Sequence changes at the interface of a minibinder for a pyridoxamine 5'-phosphate oxidase-type domain

The target is the pyridoxamine 5'-phosphate oxidase N-terminal domain-containing protein of Hexamita inflata, and the sequence used here may be one domain of it. The binder is a minibinder of 89 residues. Whether each change helps or harms binding is a computed prediction, as are all the structures, and none of it has been checked by measurement.

Target sequence: MSHWSTLKHLAQKYPITTMCHMDINGYPHMNLMHILESDKLGRFVISISKSSQKYQEIKGNKKGSWTIGSLLGEHAELSGDVEVLEFCPENEALFKEVWSEVLTRYGQEQMSAERVLLVMNVRDIKIISIQNKVVQQVKVQ

Starting design: MSEEELLKALGRAIFTALSAIASPEEHPDPEKTLEEVKEKLEEFMKSDSPYVREYARLVMEQIENGSDLDAMMEILHGVRQLAKKKAND

Predicted structure:
Amino acid sequence: MSHWSTLKHLAQKYPITTMCHMDINGYPHMNLMHILESDKLGRFVISISKSSQKYQEIKGNKKGSWTIGSLLGEHAELSGDVEVLEFCPENEALFKEVWSEVLTRYGQEQMSAERVLLVMNVRDIKIISIQNKVVQQVKVQ
Amino acid sequence: MSEEELLKALGRAIFTALSAIASPEEHPDPEKTLEEVKEKLEEFMKSDSPYVREYARLVMEQIENGSDLDAMMEILHGVRQLAKKKAND
Repeated sequence: MSHWSTLKHLAQKYPITTMCHMDINGYPHMNLMHILESDKLGRFVISISKSSQKYQEIKGNKKGSWTIGSLLGEHAELSGDVEVLEFCPENEALFKEVWSEVLTRYGQEQMSAERVLLVMNVRDIKIISIQNKVVQQVKVQ
Repeated sequence: MSEEELLKALGRAIFTALSAIASPEEHPDPEKTLEEVKEKLEEFMKSDSPYVREYARLVMEQIENGSDLDAMMEILHGVRQLAKKKAND
């Protein structure tokens, strides 16, 4: 929360993030994913396909870690519990916000009944500045 | 199209290429998507805008000669920042 503007700036500059999730056997897997920000929620959002193996694995184990920022420079690491949001009346405003951003960024409608949104209930934020080697760590819970 | 609108369209093409390279499993046919982006970049390189031409050339070089994802993201950021500047002109 107090770090939203810093994290948002990193995500806007470096919209491809590393997402780590746990497989069915508890082993971590890393993927490069497009990250979006929701100003309405003050949260980051990742969209995945329901046909993805990641979808079932994340539903089975919510523990995750996302990076935001440069692969070689300033970045943040977010750790916490990933929530899978299905399309329903409670999530409609968020889905509309996200699909509007996808349309704007891709120039095409990307909305599909076959997709879900991921959000993280963040436990820890770690901000790393390579230039100063300053590490700022905030526990949210 | 205004220069702002061209820069925004270029930004969308760059982001599409980034997504196809970084997250191919999120695309039904990532190679076809990337070829379609290359076709768009060739059209951008014919633009009257020297900014649009040069950014399109830089991205094409990344795609053809081995992608550096940080470099591509920095190009995209520059394109988006310039589009914002042109919106305020």

In the modelled complex, the starting design meets the target through its first helix, the loop that follows it, and its fourth helix. On helix 1, Arg12 and Phe15 lie against the target's Tyr106, with Phe15 also touching the target's His34, and Ala22 rests on the target's Leu32. In the loop, Ser23 hydrogen-bonds to the backbone of Leu32, while Glu25 and Glu26 form salt bridges with the target's Lys54, and Glu26 reaches Arg115 as well. On helix 4, Asp70 hydrogen-bonds to the target's Ser70 and to the backbone of Leu71 and Leu72. Further along, Met73 sits on the target's Tyr14, Pro15 and Ile16, Glu74 hydrogen-bonds to Tyr14, and His77 lies against Lys13. Arg80 is near the target's Arg105, which carries the same charge. The site is therefore mixed, with a greasy centre, basic residues to one side and exposed backbone in its loops. The starting design is the first parent sequence, and each round below is compared with the parent sequence of the moment.

The first round makes a single change on helix 4, Met73Phe. It is predicted to weaken binding severely, and the parent sequence is kept. Met73 lies across the target's Tyr14, Pro15 and Ile16, and with Phe73 the model no longer places the binder with confidence, so no new contacts can be described. Both side chains are hydrophobic, so the likelier difficulty is shape: a rigid aromatic ring may not fit where a flexible chain does.

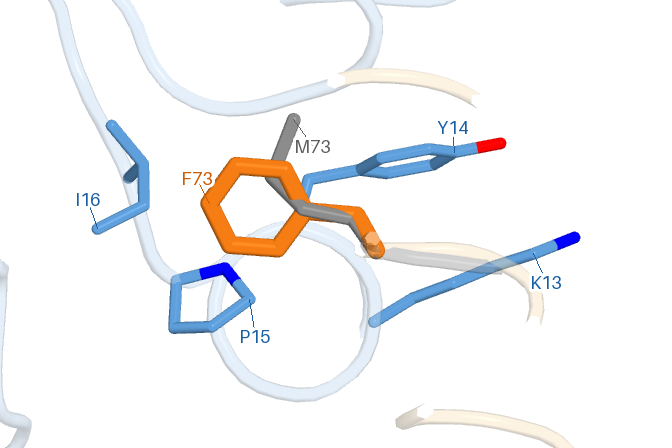
Close-up of Met73Phe, with the variant laid onto the earlier design's pose; the old side chain is gray, the new one orange, and the target's Lys13, Tyr14, Pro15 and Ile16 are blue. The close-ups each come from a single predicted structure, whose polar contacts are dashed; the text goes by what most predictions agree on, which may be fewer bonds.

The next round turns to the loop after helix 1, with Glu26Gln. Predicted binding is again greatly reduced, and the parent sequence does not change. Glu26 forms salt bridges with the target's Lys54 and Arg115, whereas the variant gives no dependable placement on the target. Glutamine is close to glutamate in size but has no charge, which suggests that the negative charge itself matters beside these two basic residues.

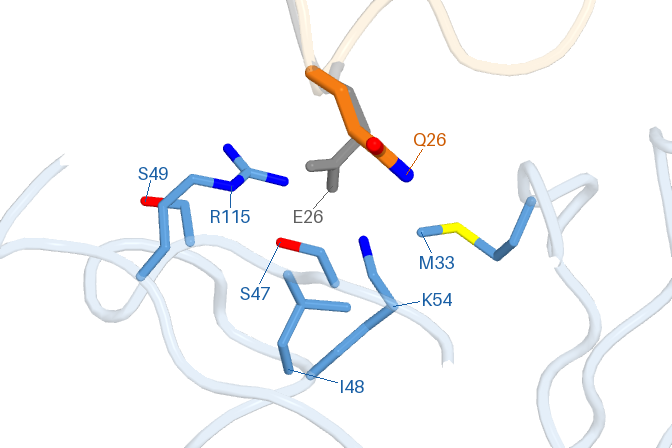
Close-up of Glu26Gln, with the variant laid onto the earlier design's pose and the target's Met33, Ser47, Ile48, Ser49, Lys54 and Arg115 drawn.

Two changes come together in the following round: Phe15Tyr on helix 1 and Asp70Gly on helix 4. Computed binding goes down, and neither change is carried forward. Phe15 had rested on the target's His34 and Tyr106, and Asp70 had supplied hydrogen bonds to Ser70 and to the backbone of Leu71 and Leu72. The pair leaves the model without a trustworthy pose. Glycine has no side chain with which to replace the bonds of Asp70, a probable part of the loss, but the share due to Tyr15 cannot be separated.

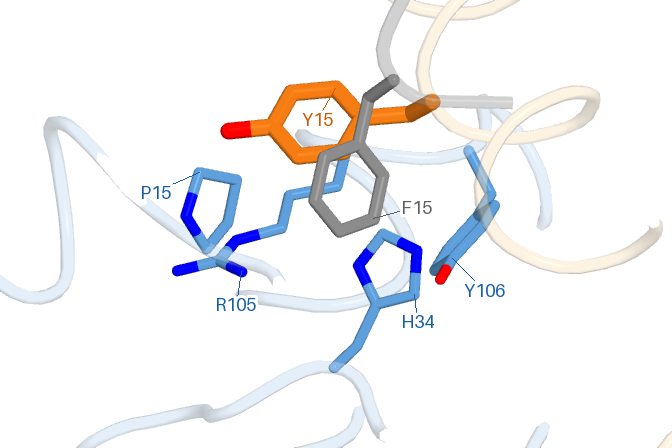
Close-up of Phe15Tyr, with the target's Pro15, His34, Arg105 and Tyr106 drawn.

Another pair follows, Ala22Asp at the end of helix 1 and Glu74Val on helix 4. The combination is predicted to weaken binding, so the parent sequence stands. Ala22 is a small contact on the target's Leu32, and Glu74 both touches Tyr14 and hydrogen-bonds to it. Once more the variant has no reliably modelled interface. The pair sets a charge against a greasy residue and removes a polar group from a hydrogen bond, and either may contribute.

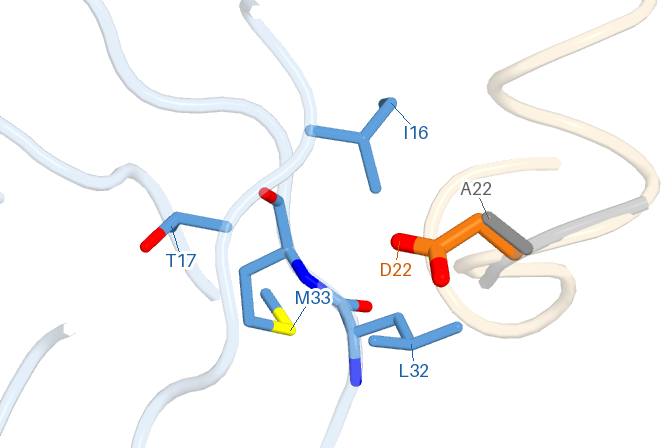
Close-up of Ala22Asp, with the variant laid onto the earlier design's pose and the target's Ile16, Thr17, Leu32 and Met33 drawn.

The fifth round combines Leu18Met on helix 1 with Asp70Glu on helix 4. Predicted binding is reduced, and the parent sequence is retained. Leu18 makes only a light contact with the target's Ile16, while Asp70 holds Ser70 and the neighbouring loop backbone. The model does not settle on a pose for the pair. Both replacements are conservative, keeping a hydrophobic residue in one place and an acid in the other, and the contacts do not explain the result or show which change is responsible.

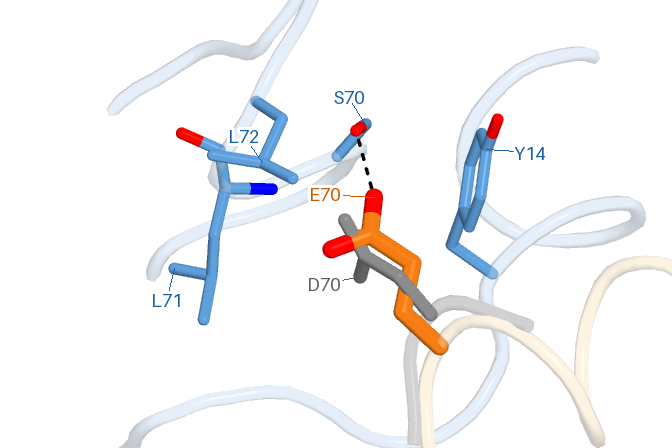
Close-up of Asp70Glu, with the target's Tyr14, Ser70, Leu71 and Leu72 drawn.

Next come Phe15Asn on helix 1 and Glu25Met in the loop. Together they are predicted to weaken binding by a large margin, and the parent sequence remains in place. Phe15 is the hydrophobic contact to the target's His34 and Tyr106, and Glu25 is a salt-bridge partner of Lys54. With both replaced, confidence in the modelled placement is lost. The pair exchanges a greasy side chain for a polar one and an acid for a neutral residue, so both losses are plausible causes, though their shares are unknown.

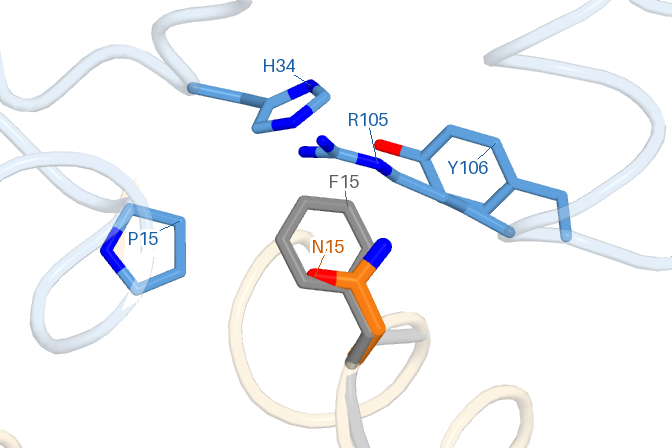
Close-up of Phe15Asn, with the variant laid onto the earlier design's pose and the target's Pro15, His34, Arg105 and Tyr106 drawn.

A single change in the loop, Ser23Thr, makes up the next round. Predicted binding is essentially unchanged, and the parent sequence keeps its serine. Ser23 hydrogen-bonds to the backbone of the target's Leu32; Thr23 is modelled resting against Leu32 instead, without that bond. Threonine's extra methyl group may offset the lost polar contact with a hydrophobic one.

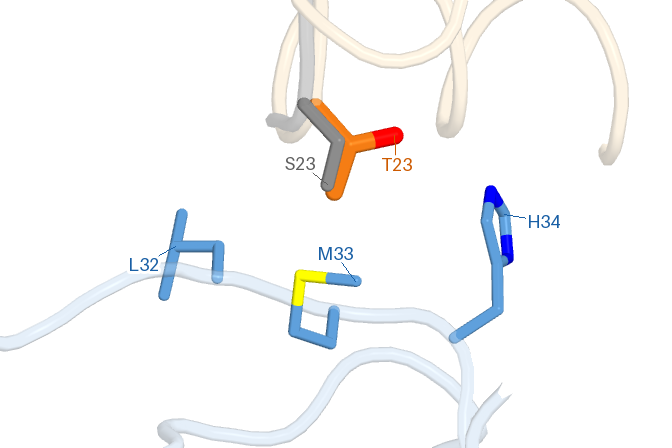
Close-up of Ser23Thr, with the target's Leu32, Met33 and His34 drawn.

The following round changes helix 4 at its outer contact, His77Trp. This is predicted to strengthen binding, and the variant becomes the new parent sequence. His77 touches only the target's Lys13, whereas Trp77 spreads over His9, Gln12 and Lys13. Elsewhere, Asp70 loses its hydrogen bond to the backbone of Leu72. The larger aromatic surface probably more than pays for that loss.

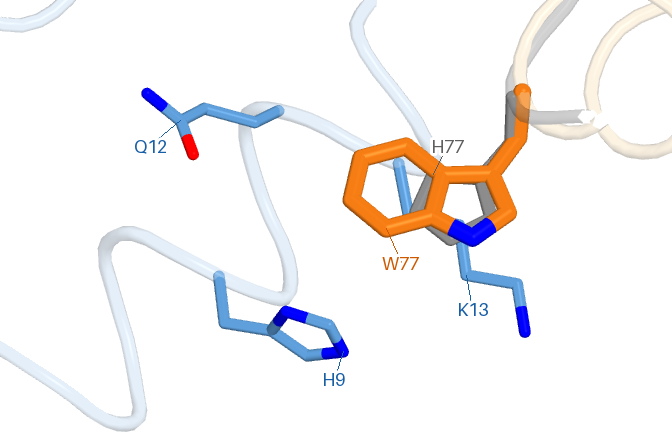
Close-up of His77Trp, with the target's His9, Gln12 and Lys13 drawn.

With Trp77 in place, the next round makes the change Arg12Gly on helix 1. Computed binding goes down, and Arg12 stays in the parent sequence. Arg12 lies against the target's Tyr106 and Gly107, while Gly12 only grazes Tyr106 and Gln108. The model also shows gains, with Thr16 hydrogen-bonding to Gln108, Ala22 touching Ile16 and Glu25 pairing with Lys54, although Phe15 gives up its contact with Ile16. These do not appear to make up for the missing long side chain.

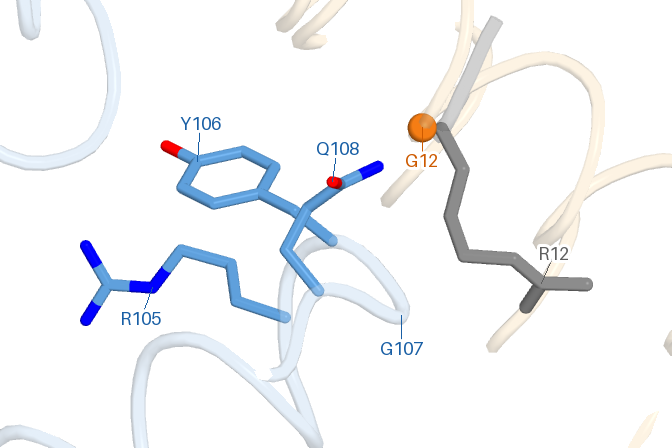
Close-up of Arg12Gly, with the target's Arg105, Tyr106, Gly107 and Gln108 drawn.

Two changes on helix 4 are then made at once, Asp70Glu and Leu76Arg. Predicted binding is improved, and both enter the parent sequence. Asp70 had been hydrogen-bonded to the target's Ser70; the longer Glu70 keeps that bond, adds one to the backbone of Leu71, and reaches Tyr14 and Leu72. Leu76 had hardly met the target's Pro15 and Tyr106, while Arg76 hydrogen-bonds to the backbone of Gln12, despite lying near the like-charged Arg105. In addition, Ala22 gains Ile16 and Glu26 regains its salt bridge with Lys54, while Phe15 loses Ile16. The added polar contacts probably help, but the two changes cannot be credited separately. Asp70Glu had also appeared in the weaker pair with Leu18Met, so its effect may depend on what surrounds it.

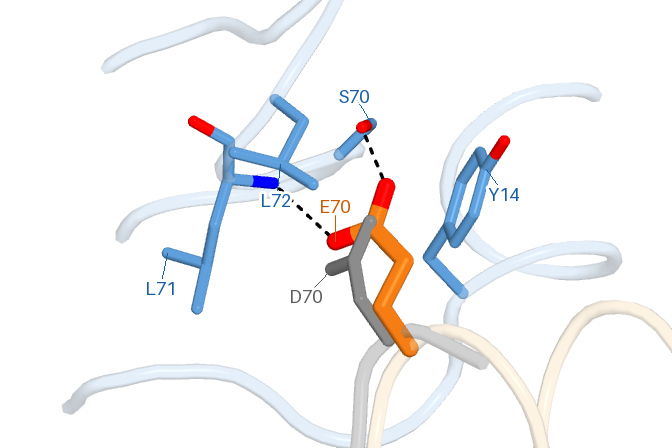
Close-up of Asp70Glu, with the target's Tyr14, Ser70, Leu71 and Leu72 drawn.

Helix 1 is changed next, by Phe15Met alone. The change is predicted to strengthen binding, and Met15 joins the parent sequence. Phe15 touches the target's Pro15, His34 and Tyr106; Met15 keeps Pro15 and His34 but exchanges Tyr106 for Ile16. A flexible, hydrophobic side chain may settle into this greasy patch better than a rigid ring.

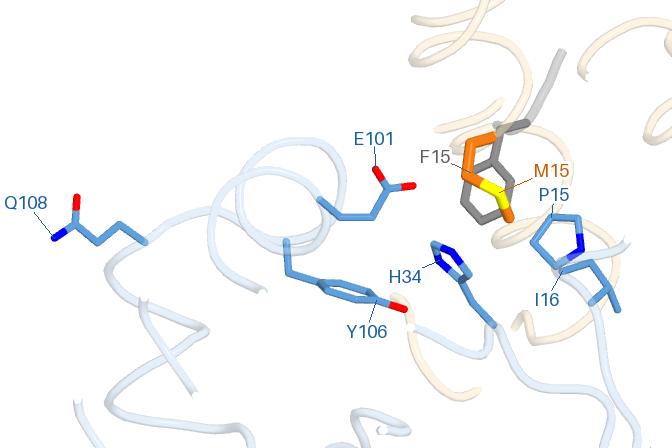
Close-up of Phe15Met, with the target's Pro15, Ile16, His34, Glu101, Tyr106 and Gln108 drawn.

The next round places a second tryptophan on helix 4, through Glu74Trp. Predicted binding is reduced, and the parent sequence keeps Glu74. The glutamate both touches the target's Tyr14 and hydrogen-bonds to it. Trp74 still lies on Tyr14 and adds Lys13, but the hydrogen bond is gone. It seems that more aromatic surface does not compensate here for the lost polar contact.

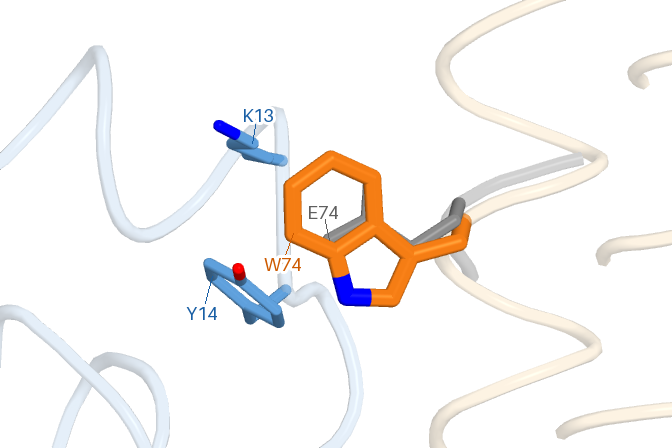
Close-up of Glu74Trp, with the target's Lys13 and Tyr14 drawn.

The new methionine on helix 1 is itself replaced in the following round, by Met15Lys. Computed binding goes down steeply, and the parent sequence is left as it was. Met15 had been in contact with the target's Pro15, Ile16 and His34, and the lysine variant yields no pose that can be relied on. A positive charge is a poor match for a largely hydrophobic patch, and the target's Arg105 nearby could make matters worse.

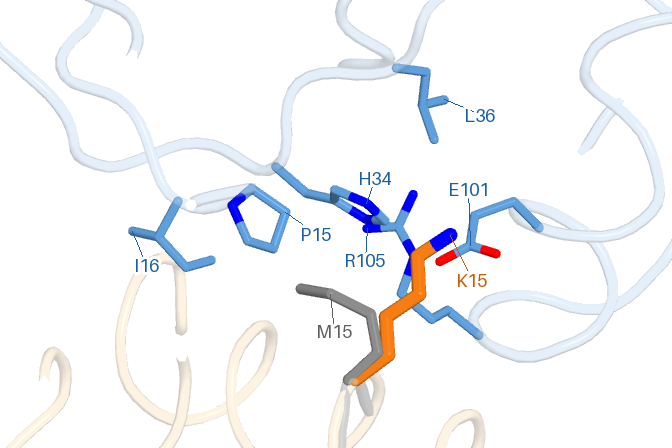
Close-up of Met15Lys, with the variant laid onto the earlier design's pose and the target's Pro15, Ile16, His34, Leu36, Glu101 and Arg105 drawn.

In the loop, Glu25Asp forms the next round. Predicted binding stays about the same, and the parent sequence retains glutamate. Both acids form a salt bridge with the target's Lys54, and the variant also brings the binder's Ser19 against Arg105. Keeping the charge is probably why the shorter side chain is tolerated.

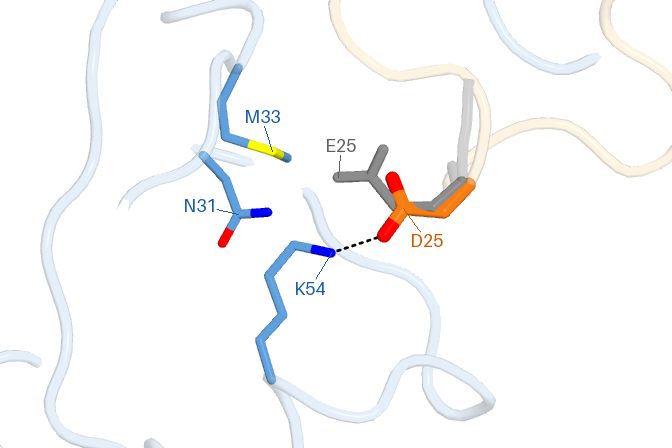
Close-up of Glu25Asp, with the target's Asn31, Met33 and Lys54 drawn.

The next change, Leu69Gly, lies at the start of the helix 4 contact region. It is predicted to weaken binding drastically, and the parent sequence is unaltered. Leu69 only skims the target's Leu32, and Gly69 has no lasting contact with the target. Ser19 gains Arg105, while Glu70 loses its contact with Tyr14. Removing a greasy side chain may contribute, but such small contact changes do not account for so large an effect.

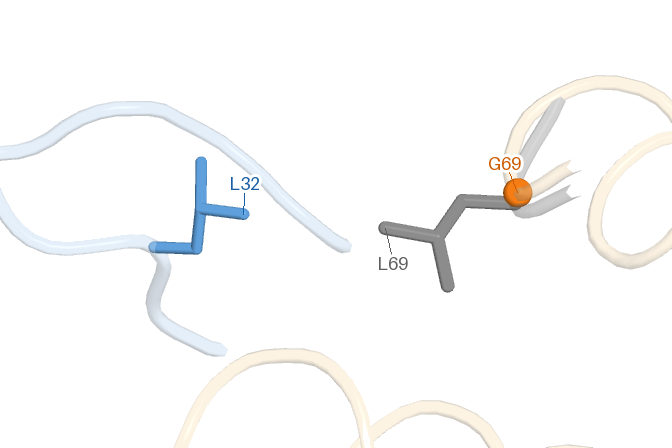
Close-up of Leu69Gly, with the target's Leu32 drawn.

Two contacts on helix 4 are altered together in the next round, Met73Gln and Trp77Phe. Binding is predicted to be far weaker, and neither change is kept. The binder shifts on the target. Met73 had covered Tyr14, Pro15 and Ile16, but Gln73 holds no steady contact; Trp77 had covered His9, Gln12 and Lys13, but Phe77 lies instead on His34, Arg105 and Tyr106. On helix 1, Met15, Leu18 and Ala22 all lose Ile16. Placing a polar residue where a hydrophobic one had been may help to dislodge the binder, though the smaller ring at position 77 could do so too.

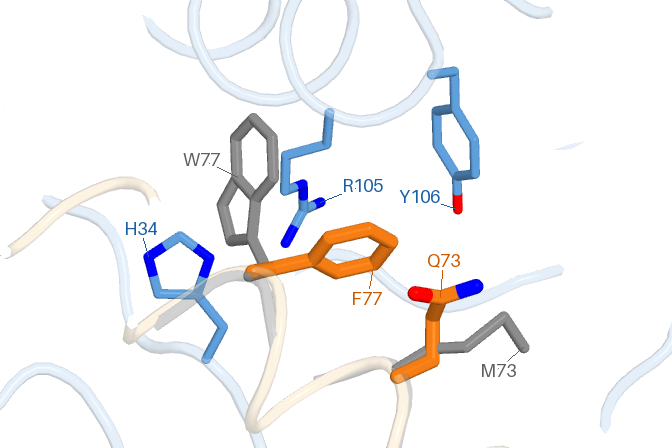
Close-up of Trp77Phe and Met73Gln, with the old binder laid onto the new pose and the target's His34, Arg105 and Tyr106 drawn.

The loop is changed again in the following round, by His27Ile. Predicted binding is level with that of the parent sequence, which keeps its histidine. Both His27 and Ile27 merely brush the target's Tyr106, although the neighbouring Pro28 gains a contact with the same tyrosine. A residue so lightly engaged probably has little influence.

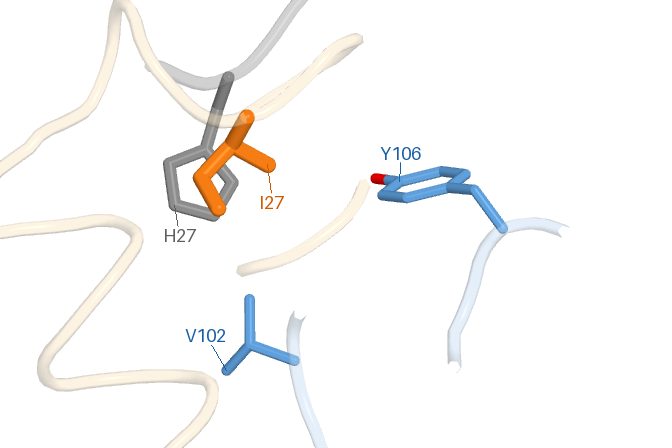
Close-up of His27Ile, with the target's Val102 and Tyr106 drawn.

Position 69 is revisited with Leu69Lys. Computed binding drops sharply, and the parent sequence holds. The slight contact of Leu69 with the target's Leu32 disappears, and Lys69 finds no stable partner on the target. As with glycine, a hydrophobic side chain is lost, which may matter, but the contacts alone do not explain the size of the effect.

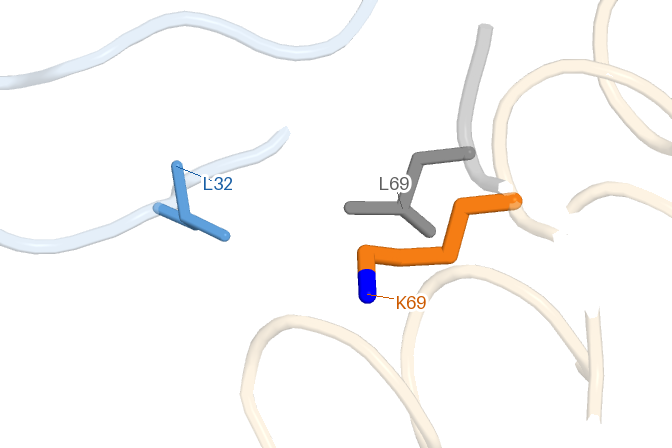
Close-up of Leu69Lys, with the target's Leu32 drawn.

The best design of the series is thus the parent sequence that carries Phe15Met, Asp70Glu, Leu76Arg and His77Trp, and it is predicted to bind far more strongly than the starting design. Its interface is modelled with confidence. Besides the contacts already described, Leu18 rests on the target's Ile16, and Glu26 touches Met33 and Ile48, hydrogen-bonds to the backbone of Ser49, and pairs with Lys54 and Arg115.

Final design: MSEEELLKALGRAIMTALSAIASPEEHPDPEKTLEEVKEKLEEFMKSDSPYVREYARLVMEQIENGSDLEAMMEIRWGVRQLAKKKAND

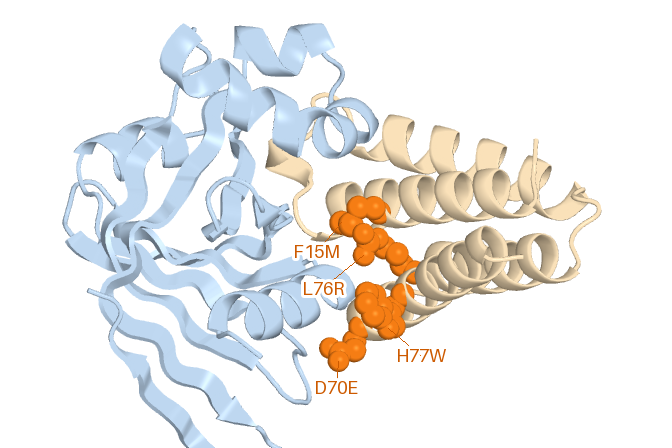
The whole final complex, with the target pale blue, the binder pale orange, and the side chains that differ from the starting design shown as orange spheres.

Taken together, the predictions favor a binder that matches three kinds of surface on this target. Against the greasy patch around Pro15, Ile16 and Leu32, they favor flexible or small hydrophobic residues: methionine at binder positions 15 and 73, and alanine at 22. At position 15, methionine is preferred to phenylalanine and lysine is strongly disfavored; at 73, phenylalanine is strongly disfavored. Asparagine or tyrosine at 15, aspartate at 22 and glutamine at 73 occur only in weaker pairs, so the case against each is less certain. Leucine at 69 is much preferred to glycine or lysine, for reasons the contacts leave open.

Beside the basic Lys54 and Arg115, the predictions favor acids in the loop. Position 26 needs its charge, since glutamine is heavily penalized, while position 25 accepts glutamate or aspartate. On helix 4, glutamate at 74 is preferred to tryptophan, apparently for its hydrogen bond to Tyr14. An acid at 70 can hold Ser70 and the loop backbone, and glutamate there is favored alongside Arg76, though not in the earlier pairing with Met18.

At the outer edge, a broad aromatic residue suits position 77, where tryptophan covers His9, Gln12 and Lys13 better than histidine does, and an arginine at position 12 is preferred to glycine beside Tyr106. Positions 23 and 27 tolerate the substitutions made there. What the predictions advise against is charge in the greasy patch, loss of charge at position 26, and the assumption that a larger aromatic residue always helps: it is favored at 77, but not at 73 or 74.